Substitutions in an antibody Fv designed against YjbR

The target was the YjbR protein from Acidobacteriaceae, possibly a single domain of it: MTNTEAIERFRRIALGLPGAAEGSHAGAADFRVNDRIFVTLAYAARNQGTLKLTLKQQADFLAERSDIFEAVHGGWGRMGMTLIRLDADEDILSGAITTAYRNVVSKAATKRRAAKK

The starting design was an Fv with a heavy chain (HC) and a light chain (LC): VH: DVQLQESGPSLVKPSQTLSLTCSVTGDSISSEFWSWIRKFPGNRLEYMGYVLNKENTGYNPSLKSRISITRDTSKNQYYLDLNSVTTEDTATYYCANWLLDYWGQGTLVTVSA VL: DIVLTQSPATLSVTPGNSVSLSCRASQSGFYLLHWYQQKSHESPRLLIKYASESVSGIPSRFRGRGRGTRFRLSINSVETEDFGMYFCQQEYGVLTTFGGGTKLEIK

The two are predicted to dock like this:
């Protein structure tokens, strides 16, 4: 699989999720739901996508597949930003992207409900 | 607190359209994605589909062109329409959010001549 | 098309004993496997999310484990309130599917 094909697969999976839209920031594609980023292609030149994961999810994914997952270096990584190889098996790629998507959807719902209390 | 409540007929005749309403209180329906699920006699659950808006719905392929899920943000309600029902559509119908962590109480719909 | 196979279909247990319920997916959804309890005349209740993550308000005797295509729900020291149906659920793209369920009943 070429890097171009892997990037296109990542885009297709991300845009297939409900209400997902493509945006950009700092010259790189990003993917948003309710105008909030869940994954990006900022590291696409390195054959990597970026996922917004919780620290627990990051730890679990790294422990299972350290050959595929890597924490972003520095403060972003310590907040759960996680790299995934774009040529990962499709079930892993799709599951990881969907996990990041659910985190954004879930976090917005939690904030709304907490604010009403 | 978010609460969901199903309403609609409990008896529908074969070949008719089953139409249900989910009323949502405690949050705006425009803030989330919303689902319909049904439970058949024998305790099998089936995910039916979701709605975000007119351009963004998803339906279980097993229901194909028979299903429509819509919403009305002014009433804070969303709806299920299931066309051409048969006795095999007899089930308890639930509304829930897309994340499936909030469910309505369920409403039994019987399809019988 | 994902099929979730739950076993056993029925599990009889004396309160105080521990049990383990099985869920096998025909296809991996990675970590997108969740567990629900449904008691008689109630709506399903989320017990475990992402295979093993605890849910607020759920007793700690409920624990999930597994990865890939094989998952288990354990209930340590079953209480009388735990009897009912248990379902696994796996997300796949924009849709989801449920397992056939395991009925937990008093022995």
């Amino acid at each position: 699989m070429t890097n171009t094909e892997a990037i296109e697969r990542f885009r297709r999976i991300a845009l297939g999720l409900p209400g997902a839209a493509e945006g950009s920031h700092a010259g790189a594609a990003d993917f948003r739901v309710n105008d909030r980023i869940f994954v990006t292609l900022a590291y696409a030149a390195r054959n990597q996508g970026t996922l917004k994961l919780t620290l627990k999810q990051q730890a679990d994914f790294l422990a299972e597949r350290s050959d595929i997952f890597e924490a972003v270096h520095g403060g972003w990584g310590r907040m759960g930003m996680t790299l995934i190889r774009l040529d990962a098996d499709e079930d892993i790629l799709s599951g990881a992207i969907t996990t990041a998507y659910r985190n954004v959807v879930s976090k917005a719902a939690t904030k709304r409900r907490a604010a009403k209390k | 607190d978010v609460q969901l409540q199903e309403s609609g007929p409990s008896l529908v005749k074969p070949s008719q359209t089953l139409s249900l309403t989910c009323s949502v209180t405690g949050d705006s329906i425009s803030s989330e994605f919303w689902s319909w699920i049904r439970k058949f006699p024998g305790n099998r659950l089936e995910y039916m589909g979701y709605v975000l808006n007119k351009e963004n719905t998803g339906y279980n392929p097993s229901l194909k062109s028979r299903i429509s899920i819509t919403r009305d943000t002014s009433k804070n309600q969303y709806y299920l329409d299931l066309n051409s029902v048969t006795t095999e559509d007899t089930a308890t119908y639930y509304c829930a959010n897309w994340l499936l962590d909030y469910w309505g109480q369920g409403t039994l719909v019987t399809v019988s001549a | 098309d994902i099929v979730l196979t739950q076993s056993p279909a029925t599990l009889s247990v004396t309160p105080g004993n521990s049990v383990s319920l099985s869920c096998r997916a025909s296809q991996s959804g990675f970590y997108l496997l969740h567990w629900y309890q449904q008691k008689s005349h109630e709506s399903p209740r989320l017990l475990i999310k992402y295979a093993s993550e605890s849910v607020s308000g759920i007793p700690s005797r409920f624990r999930g484990r597994g990865r890939g295509t094989r998952f288990r729900l354990s209930i340590n020291s079953v209480e009388t309130e735990d009897f009912g149906m248990y379902f696994c659920q796996q997300e796949y793209g924009v849709l989801t599917t449920f397992g056939g369920g395991t009925k937990l009943e008093i022995k």

Residues are numbered sequentially along each chain, not by an antibody scheme. All structures and changes in binding described here were computed, and none was checked by experiment.

The site centered on a target helix running through Gly95, Thr98, Arg102 and Val105 to a basic tail bearing Arg112 and Arg113. On one side lay a loop containing Pro18, and on the other a helix carrying Asp60, Phe61 and Glu64. The HC covered Pro18 and the tail, the LC reached across to Phe61, and both met Arg102. Each trial was compared with the parent, meaning the best design up to that point.

Trial 1. Glycine in place of both HC Tyr50 (CDR-H2) and HC Leu99 (CDR-H3) had a strongly negative predicted effect. The tyrosine had rested on target Pro18, and the leucine on target Arg102, Val105 and Ser106. No reliable pose emerged. Removing both side chains probably cost nonpolar packing and loosened the loops, though their shares could not be separated.

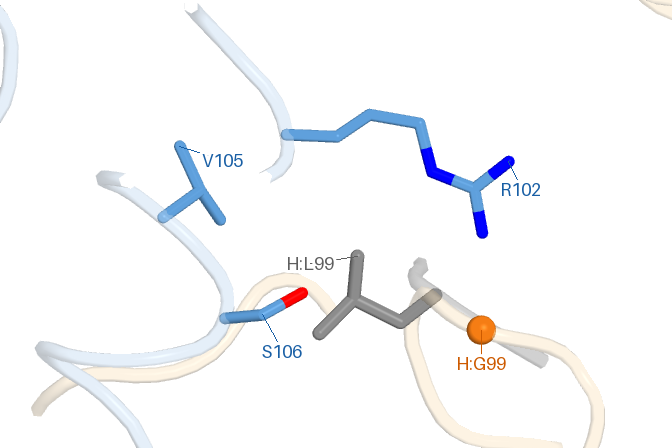
Glycine in place of HC Leu99 near target Arg102, Val105 and Ser106, with the old side chain gray, the new residue orange and the target's residues blue. Only one of the repeated predictions is pictured each time, with dashes for its possible hydrogen bonds; some don't hold up in repeat predictions, and the text doesn't count them.

Trial 2. With phenylalanine in place of LC Leu32 (CDR-L1) and threonine in place of LC Val94 (CDR-L3), predicted binding was much weaker. The leucine had lain against target Gly95 and Thr98, and the valine against target Leu17 and Pro18. The variant could not be placed with confidence. A ring may have been too bulky against the helix, or a hydroxyl unwelcome beside the nonpolar loop.

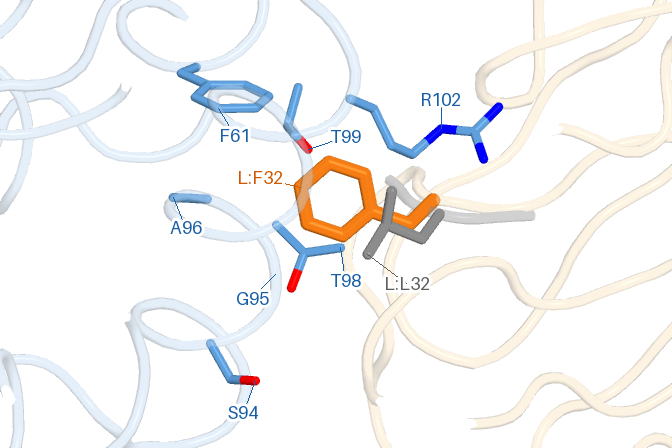
Phenylalanine in place of LC Leu32, overlaid on the parent's pose, near target Gly95, Thr98, Thr99 and Arg102.

Trial 3. Leucine in place of HC Tyr50 decreased predicted affinity. Leucine still touched target Pro18, but HC Trp98 no longer did. Aromatic rings stack well against proline, and the tyrosine may also have helped position the tryptophan.

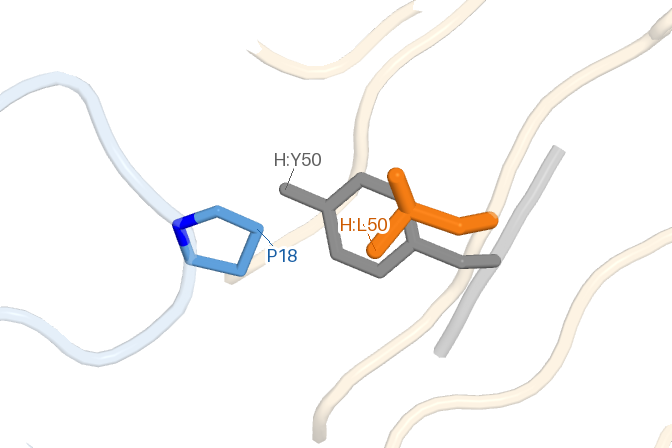
Leucine in place of HC Tyr50 beside target Pro18.

Trial 4. Phenylalanine in place of LC Tyr50 (CDR-L2), together with proline in place of LC Val94, left predicted binding about the same. Lacking the hydroxyl, phenylalanine gave up a hydrogen bond to target Arg102, but still leaned on that arginine and reached target Thr99. Proline kept target Pro18 and lost Leu17. Elsewhere, HC Leu99 gained a backbone hydrogen bond to Arg102 while HC Trp98 moved off it. Gains and losses may have cancelled, and the parent was kept.

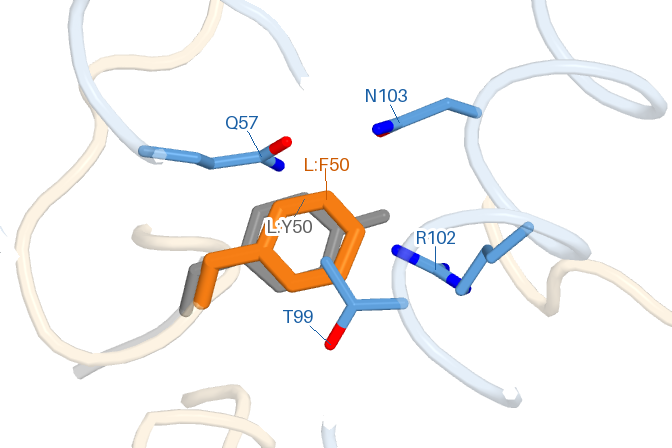
Phenylalanine in place of LC Tyr50 near target Gln57, Thr99, Arg102 and Asn103.

Trial 5. Predicted affinity decreased sharply with glutamine in place of HC Tyr50 and asparagine in place of HC Leu99. No dependable pose was found. The old side chains had covered target Pro18 and Val105, which offer no side-chain partners for an amide, so burying polar groups there was probably costly.

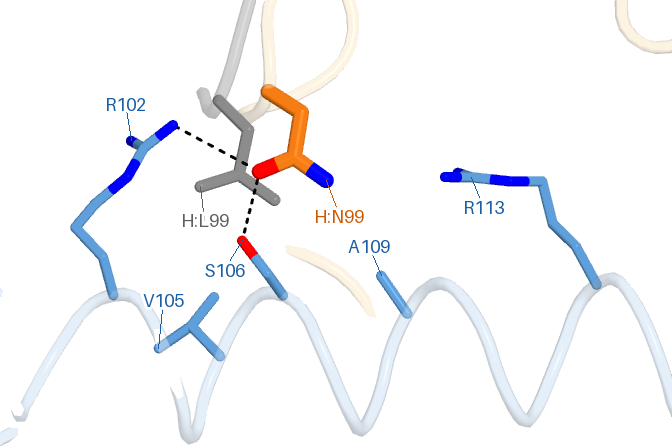
Asparagine in place of HC Leu99 near target Arg102, Val105 and Ser106.

Trial 6. Phenylalanine in place of HC Leu99 and serine in place of LC Tyr50 made predicted binding far weaker. Both original residues had pressed on target Arg102, and the tyrosine had also hydrogen-bonded to it. The variant's pose was uncertain. Enlarging one neighbor while shrinking the other may have spoiled the fit around the arginine.

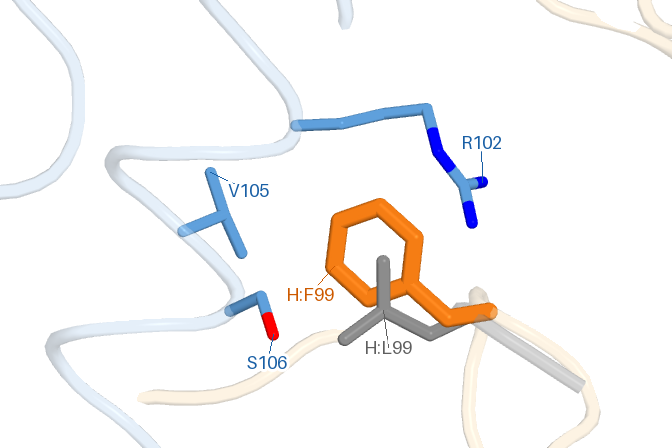
Phenylalanine in place of HC Leu99 near target Arg102, Val105 and Ser106.

Trial 7. The predicted effect of phenylalanine in place of HC Tyr102 (CDR-H3) and valine in place of LC Gly29 (CDR-L1) was strongly negative. Tyrosine had packed against target Arg113, which phenylalanine only grazed. Valine lost the glycine's faint contact with target Gly95. LC Tyr92 gained packing, but the salt bridge from HC Glu32 to Arg113 disappeared, as did LC Phe30's contact with target Phe69. Valine permits fewer backbone shapes than glycine and may have distorted CDR-L1, although either substitution could have been responsible.

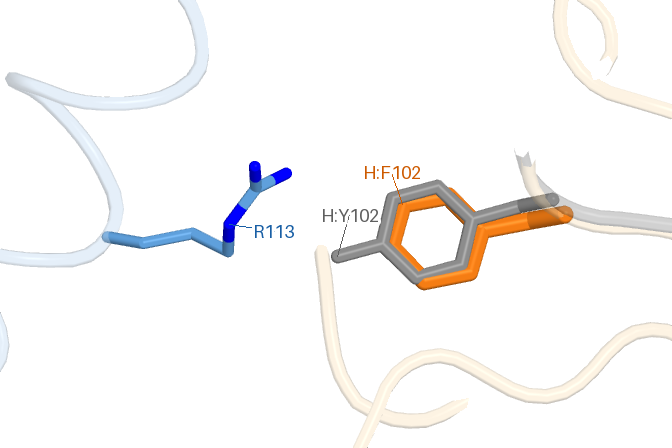
Phenylalanine in place of HC Tyr102 beside target Arg113.

Trial 8. Isoleucine in place of HC Glu32 (CDR-H1) and threonine in place of LC Tyr31 (CDR-L1) greatly decreased predicted affinity. The glutamate's salt bridge to target Arg113 went, and isoleucine found no lasting contact. The tyrosine had spanned target Asp60, Phe61 and Glu64, hydrogen-bonding to the Asp60 backbone, whereas the shorter threonine scarcely reached Phe61. The design thus seemed to lose its hold at both ends of the site.

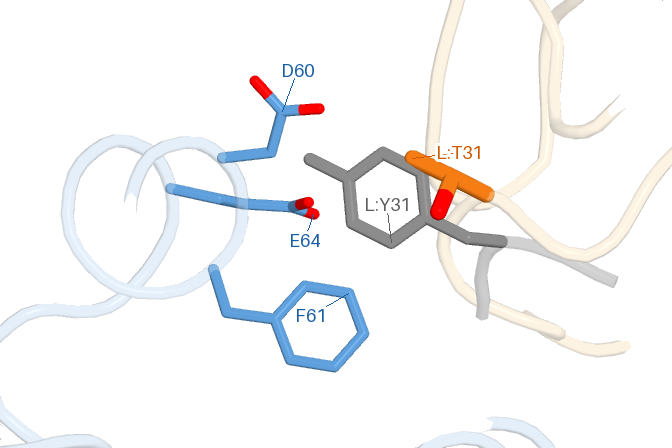
Threonine in place of LC Tyr31 near target Asp60, Phe61 and Glu64.

Trial 9. With valine in place of HC Tyr50 and alanine in place of HC Leu99, the predicted effect was strongly negative. No trustworthy pose was obtained. Both replacements were nonpolar but smaller, suggesting that hydrophobicity was not enough without the reach to cover target Pro18 and Val105.

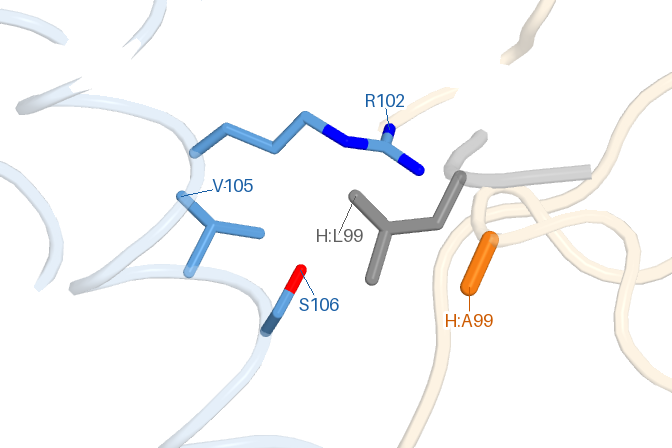
Alanine in place of HC Leu99 near target Arg102, Val105 and Ser106.

Trial 10. Predicted binding was weaker with isoleucine in place of both LC Leu32 and LC Val94. LC Ile32 kept target Gly95 and Thr98 and added Thr99. LC Ile94 merely brushed target Gly16 and Pro18, where valine had packed against Leu17 and Pro18, and LC Tyr31 lost its packing on target Asp60. Branching nearer the backbone at 32, or extra bulk at 94, may have shifted the LC.

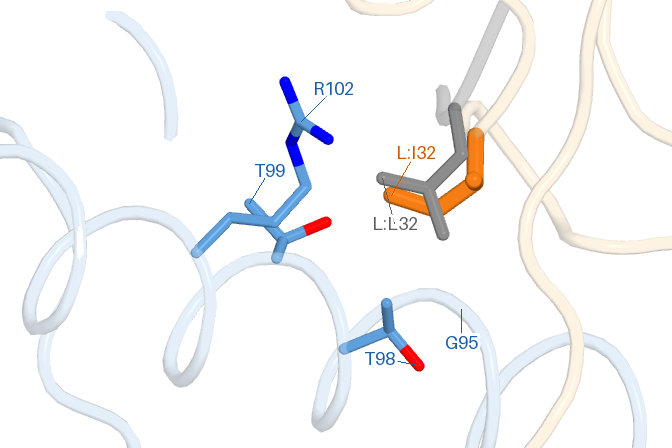
Isoleucine in place of LC Leu32 near target Gly95, Thr98, Thr99 and Arg102.

Trial 11. Glutamate in place of HC Ser31 (CDR-H1) and lysine in place of LC Tyr92 (CDR-L3) increased predicted affinity. Like serine, the glutamate lay against target Arg112, but the backbone hydrogen bond switched from Arg112 to target Asn34. The tyrosine had made no steady contact, and lysine lightly touched target Asp91 and Ser94. Each new charge sat near an opposite one, which may have helped, although neither formed a salt bridge. Both substitutions were carried forward.

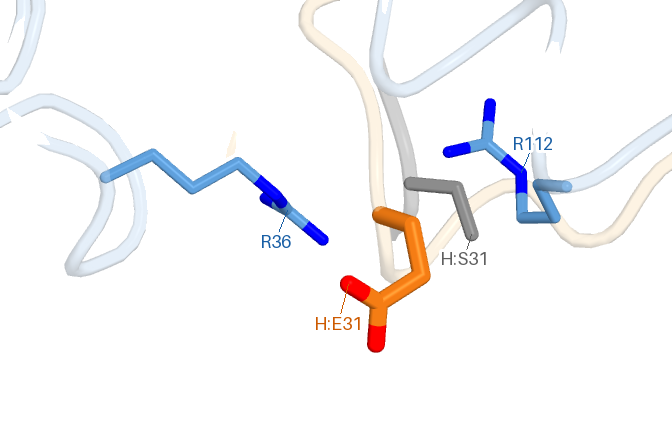
Glutamate in place of HC Ser31 near target Arg36 and Arg112.

Trial 12. Leucine in place of HC Phe33 (CDR-H1) and glycine in place of LC Val94 had a positive predicted effect. The phenylalanine had contacted target Pro18, Gly19 and Val33, while leucine kept only Pro18. Glycine just skimmed target Leu17 and Pro18, the latter of which valine had packed against, and HC Glu31 lost its packing on target Arg112. These thinner contacts did not explain the gain, though relief of crowding around Pro18 was possible. This variant became the parent.

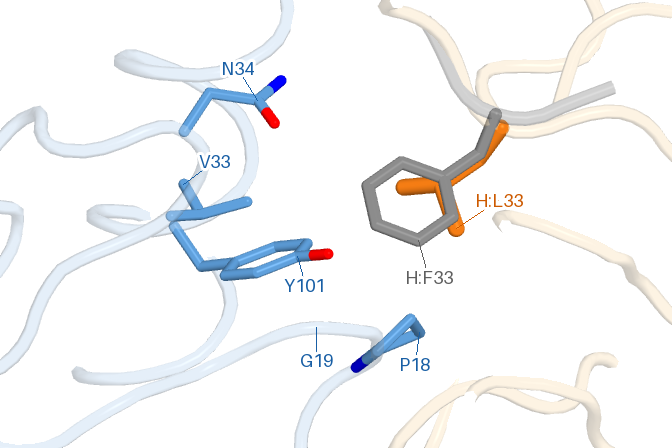
Leucine in place of HC Phe33 near target Pro18, Gly19 and Val33.

Trial 13. Isoleucine in place of HC Tyr50 weakened predicted binding. It stayed on target Pro18, but HC Leu33 and HC Trp98 both lost that contact. New hydrogen bonds from LC Tyr31 to target Glu64 and from LC His34 to target Arg102 apparently did not compensate. As in trial 3, the tyrosine seemed to support its neighbors' packing on the proline.

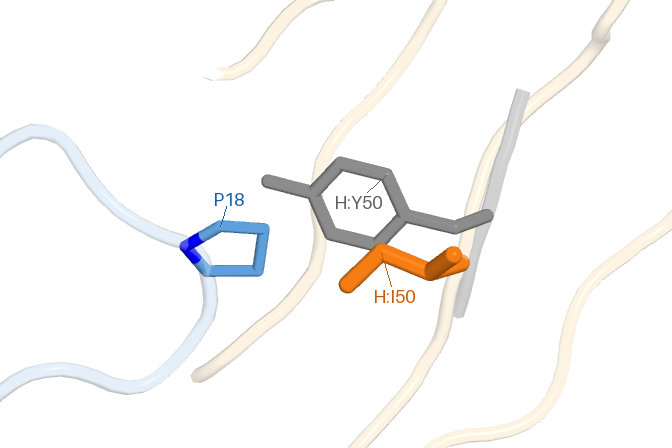
Isoleucine in place of HC Tyr50 beside target Pro18.

Trial 14. With aspartate in place of LC Glu91 (CDR-L3), predicted binding was stronger. The acid, shorter by one methylene, kept both the packing and the salt bridge with target Arg102. HC Trp98 gained target Val105, LC Leu32 gained target Gly95, and LC Lys92 formed a salt bridge with target Asp91. Meanwhile HC Val2 left target Arg113, and HC Asp27 lost its salt bridges to Arg112 and Arg113. The shorter side chain may have let the Fv settle closer to the middle of the helix at the tail's expense. The substitution was kept.

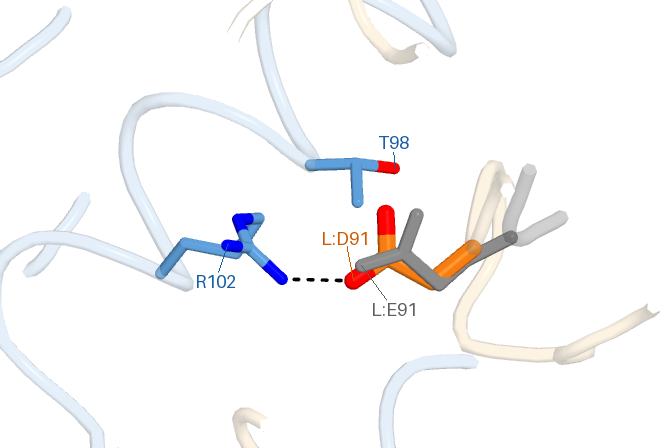
Aspartate in place of LC Glu91 near target Thr98 and Arg102.

Trial 15. The predicted effect of phenylalanine in place of HC Leu99, this time alone, was negative. The ring kept the leucine's contacts with target Arg102 and Val105 and added Ser106, but LC His34 lost its packing on Arg102. The larger side chain may have disturbed the arrangement around the arginine.

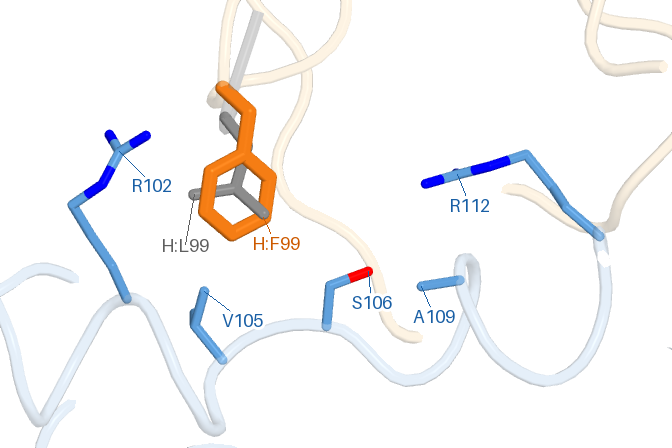
Phenylalanine in place of HC Leu99 near target Arg102, Val105, Ser106 and Ala109.

Trial 16. Valine in place of LC Leu32 decreased predicted affinity. Leucine had covered target Gly95, Thr98 and Thr99, whereas valine reached only Thr98. A glycine in a helix leaves a shallow hollow, which leucine seemed better shaped to fill.

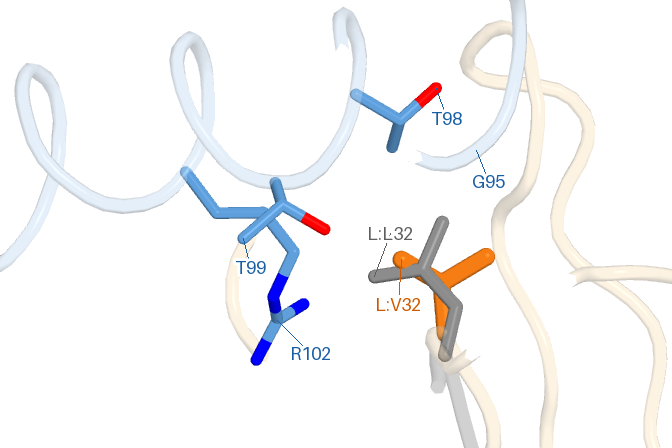
Valine in place of LC Leu32 near target Gly95, Thr98 and Thr99.

Trial 17. Tyrosine in place of LC Gly93 and leucine in place of LC Gly94, both in CDR-L3, made predicted binding much weaker. The backbone hydrogen bond from position 93 to target Thr98 vanished, and tyrosine made no stable contact. Leucine packed against target Gly16 and Leu17, where glycine had only skirted Leu17, Pro18 and Thr98. HC Trp98 lost target Val105, while HC Val2 and HC Asp27 regained the tail. Bulk in this loop probably undid the close approach seen in trial 14.

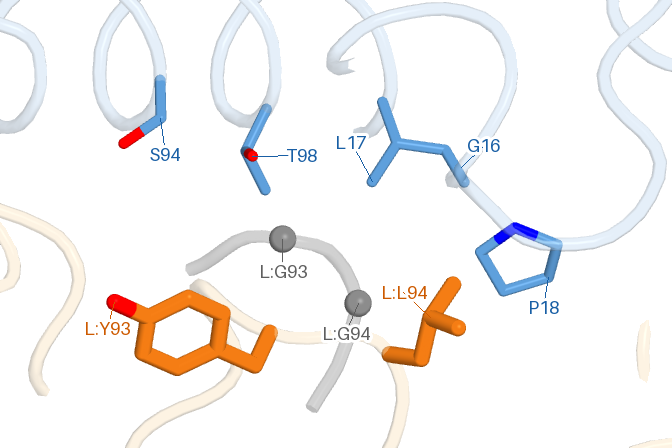
Tyrosine in place of LC Gly93 and leucine in place of LC Gly94 near target Gly16, Leu17, Pro18 and Thr98.

The best design overall came from trial 14: VH: DVQLQESGPSLVKPSQTLSLTCSVTGDSISEELWSWIRKFPGNRLEYMGYVLNKENTGYNPSLKSRISITRDTSKNQYYLDLNSVTTEDTATYYCANWLLDYWGQGTLVTVSA VL: DIVLTQSPATLSVTPGNSVSLSCRASQSGFYLLHWYQQKSHESPRLLIKYASESVSGIPSRFRGRGRGTRFRLSINSVETEDFGMYFCQQDKGGLTTFGGGTKLEIK

It differed from the start by HC Glu31 and Leu33 and LC Asp91, Lys92 and Gly94. Its predicted binding was much stronger than the starting design's, and its interface was modelled with confidence.

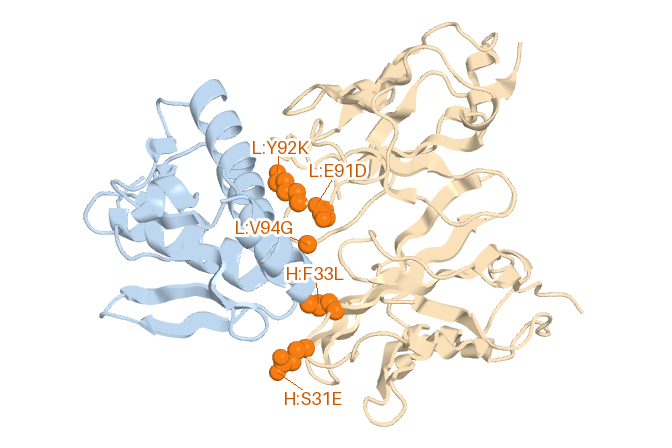
The whole final complex, with the target pale blue, the binder pale orange and the side chains that differ from the start shown as orange spheres.

The predictions favored a close fit around target Arg102, with a short acid at LC 91 for the salt bridge, a ring at LC 50, and LC His34 and HC Trp98 alongside. They favored leucine at HC 99 against target Val105, leucine at LC 32 over target Gly95, and tyrosine at HC 50 on target Pro18. LC Phe30 and Tyr31 covered target Phe61, and are worth keeping large and aromatic.

With less certainty, since they changed in pairs, the predictions favored glycines at LC 93 and 94, leucine at HC 33, and charges complementing the rim: glutamate at HC 31 and lysine at LC 92. Changes to avoid were aliphatic replacements for HC Tyr50, smaller, polar or aromatic ones for HC Leu99, beta-branched ones for LC Leu32, and bulk at the tip of CDR-L3. Extra contacts with the basic tail were not worth a poorer fit at the center.